# Substitutions in a nanobody directed at a sigma-70 region 4 domain protein

The target was an RNA polymerase sigma factor 70 region 4 type 2 domain-containing protein from Chromobacteriaceae, possibly just one domain of it. Its site consisted of helical surfaces and an adjoining loop, with hydrophobic side chains lying among polar and charged ones.

Target sequence: MKLEQFNHVADLIGLKKQSREAVWLMEIDGMTGYAAAKQLDISESTVSRAHARFRRAIKELNAMASHLPLETR

Starting binder, a 121-residue nanobody (VHH): EVQLVESGGGVVQPGGSLRLSCAASGFAISESLMYWYRQAAGIERELIARIGVFGSIYYVDSVKGRFTISRDNSENTMYLQMNSLRAEDTGLYYCAKLKGGGNMDEPDLIWGQGTLVTVSS

A model of the two together, with the target as the first chain:
Amino acid sequence: MKLEQFNHVADLIGLKKQSREAVWLMEIDGMTGYAAAKQLDISESTVSRAHARFRRAIKELNAMASHLPLETR
Amino acid sequence: EVQLVESGGGVVQPGGSLRLSCAASGFAISESLMYWYRQAAGIERELIARIGVFGSIYYVDSVKGRFTISRDNSENTMYLQMNSLRAEDTGLYYCAKLKGGGNMDEPDLIWGQGTLVTVSS
Repeated sequence: MKLEQFNHVADLIGLKKQSREAVWLMEIDGMTGYAAAKQLDISESTVSRAHARFRRAIKELNAMASHLPLETR
Repeated sequence: EVQLVESGGGVVQPGGSLRLSCAASGFAISESLMYWYRQAAGIERELIARIGVFGSIYYVDSVKGRFTISRDNSENTMYLQMNSLRAEDTGLYYCAKLKGGGNMDEPDLIWGQGTLVTVSS
């Protein structure tokens, strides 16, 4: 996933700087939620909730993409 | 290959300022968690500042309000602006990049060679 694509989804669900950093580390660097929380000095529960919101947003966007009408001319 | 090269160290009087640079190659500094550490003689390396991909910033209490971490993505270079320098700021200053796959209490880092800062009257 590219940084621009990540930011669009993160903006859509309102991830703030700290949570966004944690989710980025998990998705791109393969870091565990525990390690990301430690790196950023935030609670594991905050990271877990943010990651779940991000993953749900991705899943819902993918599902919607298969049903969205194409733009007519 | 990932490389980090620090520069800008030197001798300065107490109350003076220095700006350290960390030139990165082999990766985009804009996409990595980046760190400044320092090491005084006889002491383990100490984390002093960290800058995240999305602008999260950490400073250790002893440097807050005096040091500023920043980066210039077009030059692929991180900076540490050090103001109001004190004798206890003397040491070897390292930049570091997160290596990845961290699941420990401490980050797994790739280090530069270090640049010496001496604060003396």

All structures and changes in binding described here were computed, and none was measured. Numbering is sequential along each chain and follows no antibody scheme.

In the starting model, the binder's CDR2 lay against target Glu21 and Trp24, its CDR1 reached Leu25 and Gln39, and its CDR3 met Met31 and Gln39. Each step was made on, and compared with, the best design so far, called the template.

Step 1. Phe54Gly, in CDR2, made predicted binding far weaker. The phenyl ring had nestled among target Leu3, Phe6, Arg20, Glu21 and Trp24, while its backbone hydrogen-bonded to Glu21. The glycine variant could not be placed reliably on the target, which suggested that the ring was a hydrophobic anchor.

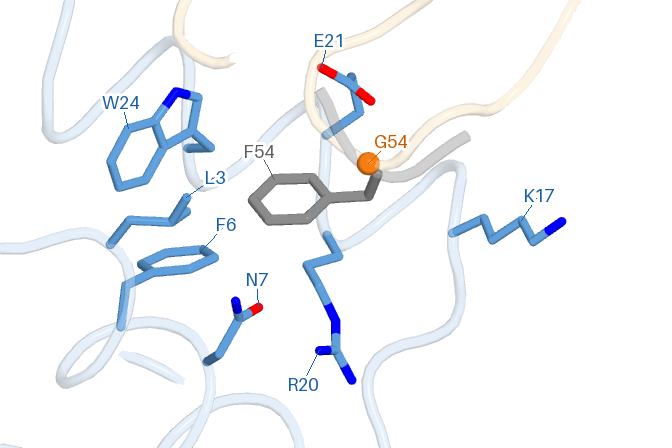
Phe54Gly laid onto the template's pose near target Leu3, Phe6 and Trp24, with the old side chain gray, the new orange and target residues blue. These views use one predicted model apiece and draw its polar contacts as dashes; the description keeps to bonds found in a majority of the models.

Step 2. With Gly52His, also in CDR2, computed binding went down. The glycine had only grazed target Glu21, and the histidine variant had no dependable pose. A glycine can matter for the room it leaves, and an imidazole ring may not have fitted here.

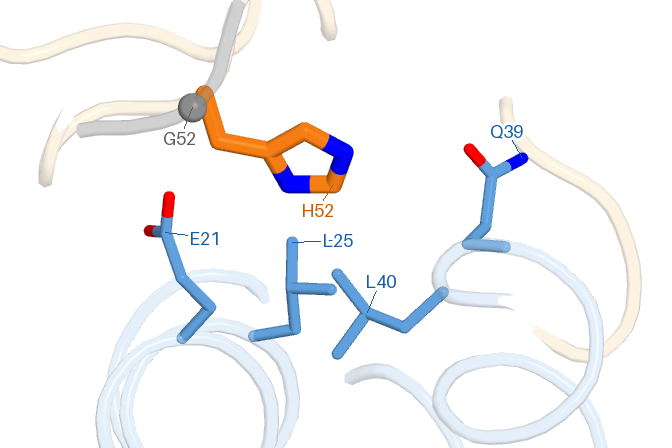
Gly52His with target Glu21, Leu25, Gln39 and Leu40.

Step 3. Phe54Asn was predicted to diminish binding, and the complex was again uncertain. A small polar amide was probably a poor replacement for a ring that had rested against target Leu3, Phe6 and Trp24. The starting design remained the template.

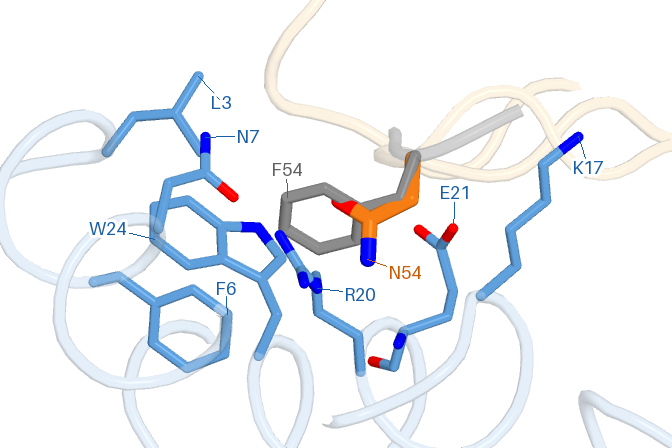
Phe54Asn laid onto the template's pose near target Leu3, Phe6 and Trp24.

Step 4. Leu33Trp, in CDR1, improved the modelled interface greatly and entered the template. Leucine had contacted only target Leu25. The indole kept that contact, spread across Glu21, Gln39 and Leu40, and hydrogen-bonded to Glu21, whose carboxylate suits a ring NH. Elsewhere, binder Glu31 gained packing against target Leu3, binder Arg50 against Gln39, and the backbone of binder Gly55 bonded to Glu21.

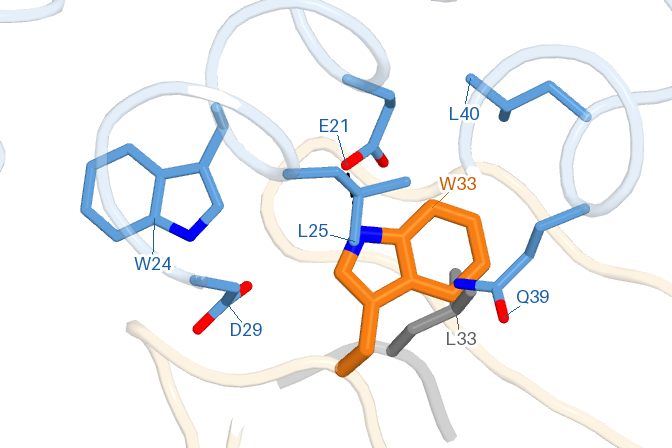
Leu33Trp with target Glu21, Leu25, Gln39 and Leu40.

Step 5. Trp33His left computed binding about the same, so tryptophan stayed. Histidine preserved the hydrogen bond to target Glu21 and the packing against Glu21 and Leu25, but not against Gln39 or Leu40. This pointed to a ring able to bond to Glu21 as the important feature, although a new bond from the backbone of binder Glu31 to target Trp24 may have offset some loss.

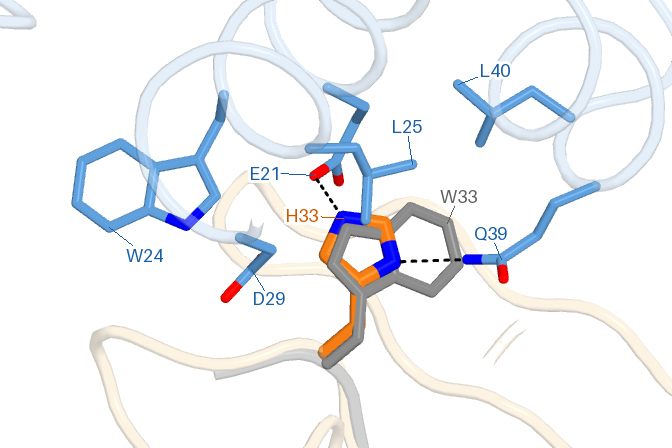
Trp33His with target Glu21, Trp24, Leu25 and Gln39.

Step 6. Gly100Tyr, in CDR3, made no clear difference to predicted binding and was not retained. Where glycine had brushed target Asp29, tyrosine lay against Ile28, Asp29 and Gly30. The contacts did not explain why this extra packing brought no benefit.

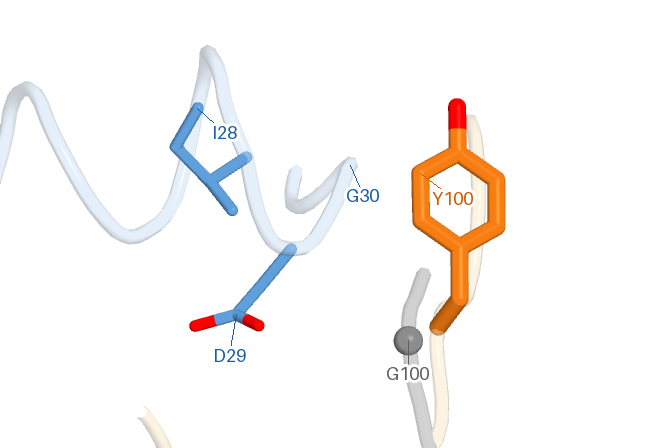
Gly100Tyr beside target Ile28, Asp29 and Gly30.

Step 7. With Ser56Val, in CDR2, computed binding went up, and the variant became the template. Serine had engaged only target Glu21. Valine gave up the side-chain hydrogen bond, kept the backbone one, and extended the packing to Lys17 and Gln18. Its methyl groups probably suited the aliphatic stems of these long polar residues.

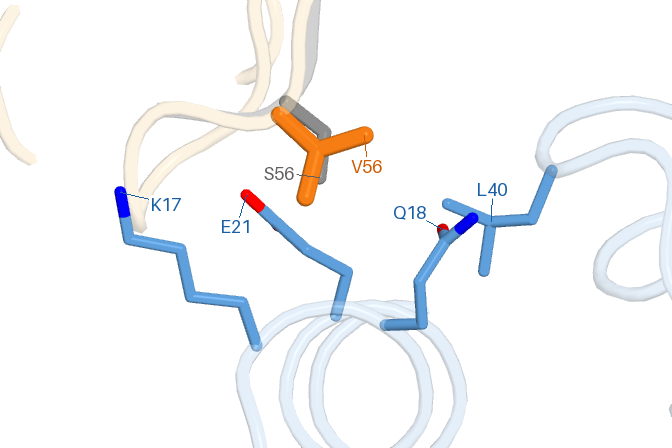
Ser56Val with target Lys17, Gln18 and Glu21.

Step 8. Val53Pro, in CDR2, caused the modelled interface to deteriorate sharply. Proline still leaned on target Trp24, but valine's backbone hydrogen bond to Glu21 was gone. Proline has no amide hydrogen to donate, which was the likely cause, though its ring may also have strained the loop.

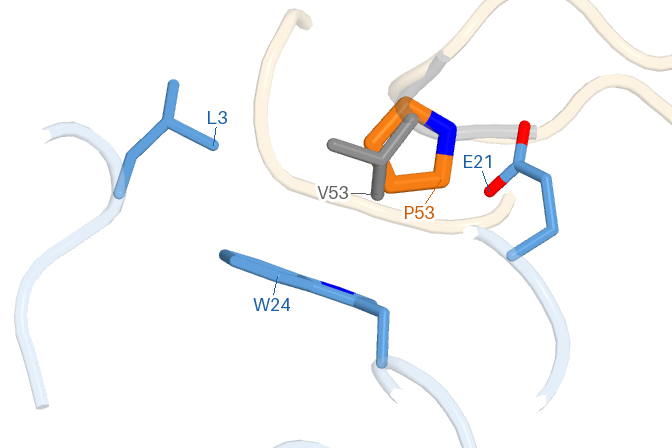
Val53Pro with target Leu3, Glu21 and Trp24.

Step 9. After Trp33Leu, predicted binding was far weaker. Leucine held on to target Leu25 alone, losing Glu21, Gln39 and Leu40, and the contacts that binder Glu31, Arg50 and Gly55 had gained in step 4 disappeared. Renewed packing between binder Pro107 and target Gln39 evidently did not compensate.

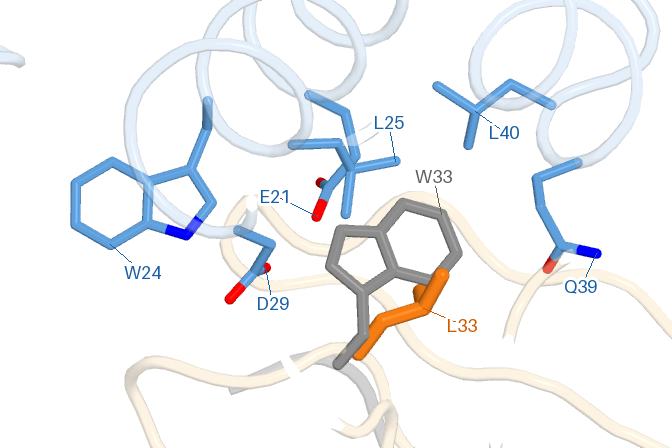
Trp33Leu with target Glu21, Leu25, Gln39 and Leu40.

Step 10. Val53Tyr/Phe54Tyr sent computed binding steeply down. Both original residues had touched target Trp24 and bonded to Glu21 through their backbones, whereas the variant gave no trustworthy pose. Adjacent tyrosines may have crowded this patch, but their separate effects could not be read from this step.

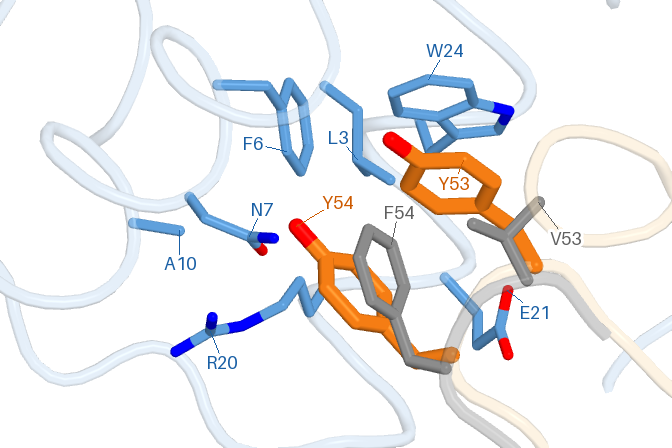
Val53Tyr/Phe54Tyr laid onto the template's pose near target Phe6, Glu21 and Trp24.

Step 11. Gly101Arg/Gly102Pro, in CDR3, was predicted to boost binding, and both substitutions were carried forward. Arginine kept glycine's main-chain hydrogen bond with target Asp29, and proline only skimmed Gly30. The new contacts came further along: binder Asn103 paired its backbone with that of target Gly30, and binder Met104 settled against Asp29. Replacing flexible glycines may have steadied the loop, but neither substitution was tested alone.

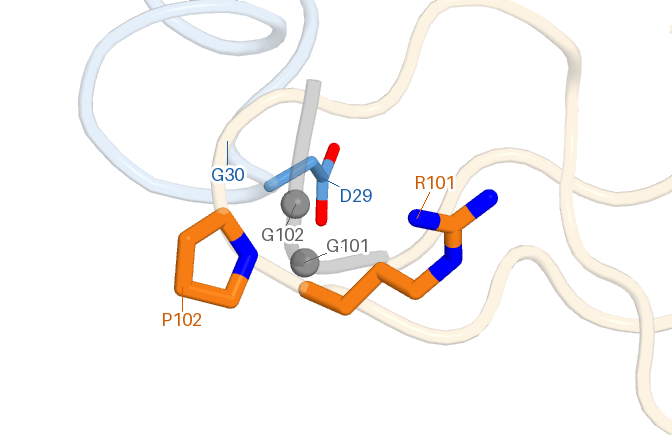
Gly101Arg/Gly102Pro beside target Asp29 and Gly30.

Step 12. The modelled interface deteriorated with Glu31Val/Met104Tyr. In CDR1, valine kept the contact with target Leu3 and added Trp24. In CDR3, methionine had lain against target Asp29 and Met31 and made main-chain hydrogen bonds with Gly30 and Thr32, while tyrosine made only glancing contact with Thr32 and Ala35. That loss seemed the likelier cause, although the substitutions came together.

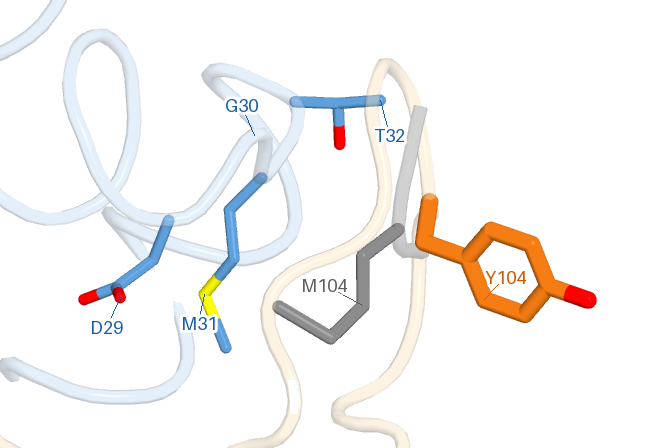
Met104Tyr with target Asp29, Gly30, Met31 and Thr32.

Step 13. Met104Asn weakened predicted binding. Asparagine made no persistent contact with the target, and the backbone bond between binder Asn103 and target Gly30 went too. Together with step 12, this suggested that methionine's flexible, nonpolar side chain held the neighbouring backbone in register with the target loop.

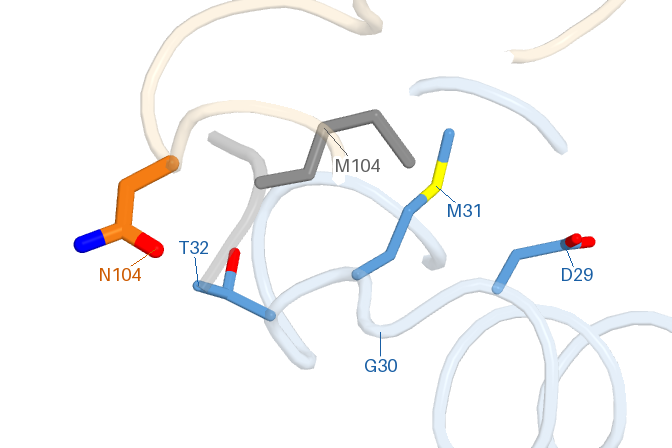
Met104Asn with target Asp29, Gly30, Met31 and Thr32.

Step 14. With Phe54Tyr alone, computed binding went down by a large margin. The ring kept most of its neighbours and gained packing and a hydrogen bond with target Asn7, but lost Leu3. Burying a hydroxyl in this largely hydrophobic patch may have cost more than the new bond returned, though the contacts hardly accounted for so large a fall.

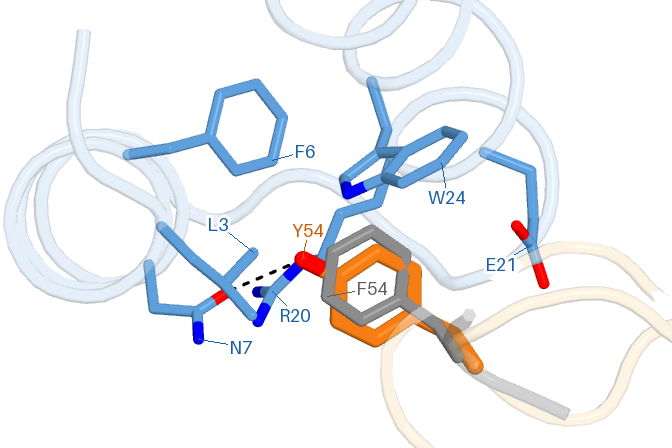
Phe54Tyr with target Leu3, Phe6, Asn7 and Trp24.

Step 15. Val56Lys/Pro102Gln was predicted to diminish binding. Lysine retained valine's contacts with target Lys17 and Glu21 but lost Gln18, and glutamine, like proline, scarcely met the target loop. A positive charge beside target Lys17, a looser CDR3, or both could have been responsible.

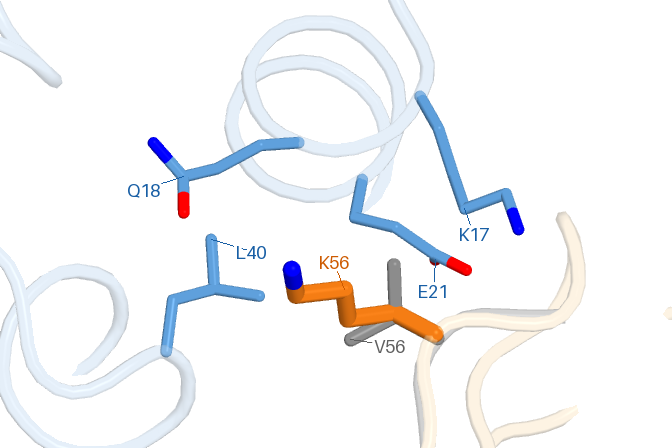
Val56Lys with target Lys17, Gln18 and Glu21.

Step 16. Trp33Leu, now on the template carrying Arg101 and Pro102, made predicted binding weaker. Leucine reached target Leu25 and Gln39 but not Glu21 or Leu40. Binder Gly55 and Val56 lost their backbone bonds to target Glu21, and binder Pro107 left target Met31. As in step 9, the indole appeared to help seat CDR2 around Glu21.

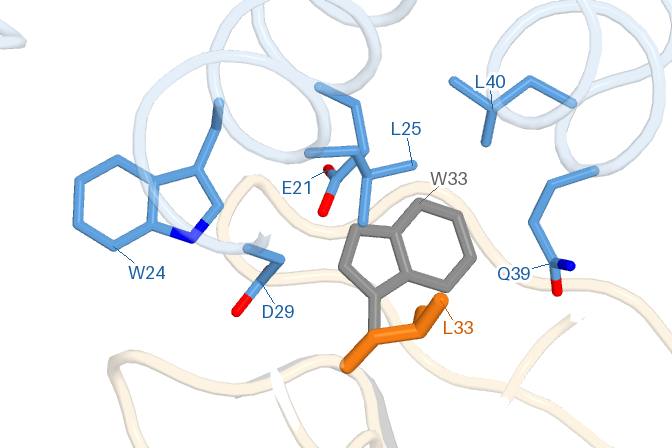
Trp33Leu with target Glu21, Leu25, Gln39 and Leu40.

Step 17. With Gly52Tyr, the modelled interface deteriorated severely. Tyrosine pressed against target Glu21 and Leu40, the same residues with which binder Trp33 lost its packing, and binder Tyr35 lost its hydrogen bond to target Gln39. New contacts from binder Val53, Pro102 and Met104 did not make up for this. Like histidine in step 2, the ring probably intruded on space that its neighbours needed.

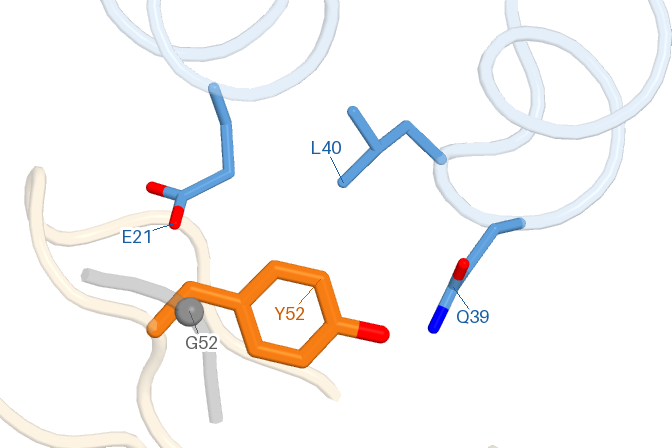
Gly52Tyr with target Glu21, Gln39 and Leu40.

The best design was the template established in step 11, carrying Leu33Trp/Ser56Val/Gly101Arg/Gly102Pro. Its predicted binding was far stronger than that of the start, and its interface was modelled with confidence.

Final sequence: EVQLVESGGGVVQPGGSLRLSCAASGFAISESWMYWYRQAAGIERELIARIGVFGVIYYVDSVKGRFTISRDNSENTMYLQMNSLRAEDTGLYYCAKLKGRPNMDEPDLIWGQGTLVTVSS

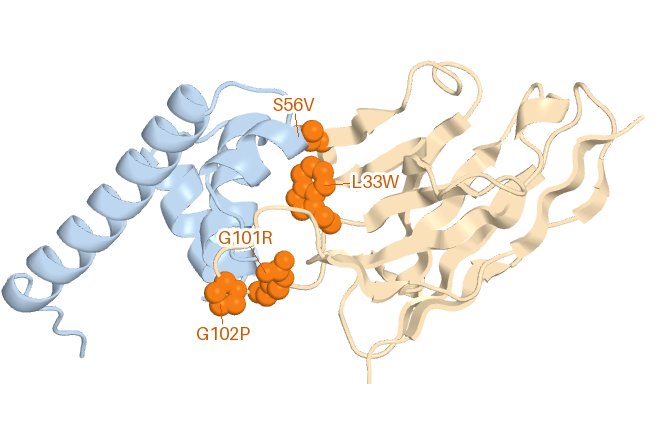
The final complex, with the target pale blue, the binder pale orange and the side chains that differ from the start as orange spheres.

Against this target, the predictions favored a binder that surrounded Glu21 with hydrogen-bond donors and covered the hydrophobic patch beside it. The donors were the backbone of binder residues 53 to 56 and a ring at position 33, where tryptophan and histidine did about equally well. Binder Phe54 suited the patch formed by target Leu3, Phe6 and Trp24, and a small nonpolar valine at position 56 suited the stems of Lys17 and Gln18. Binder Tyr35 and Arg50 hydrogen-bonded to target Gln39, though neither was varied.

Along target Asp29 to Thr32, the predictions favored backbone pairing with CDR3, supported by binder Met104 and the Arg101/Pro102 pair. Binder Asp105 also bonded to target Thr32, and binder Glu106 formed a salt bridge with target Lys38, both untested. The things to avoid in the binder were leucine at 33, a bulky ring at 52, proline at 53, a smaller or more polar residue at 54, and a short polar one at 104. Extra contacts alone did not ensure stronger predicted binding, least of all when they displaced those around target Glu21.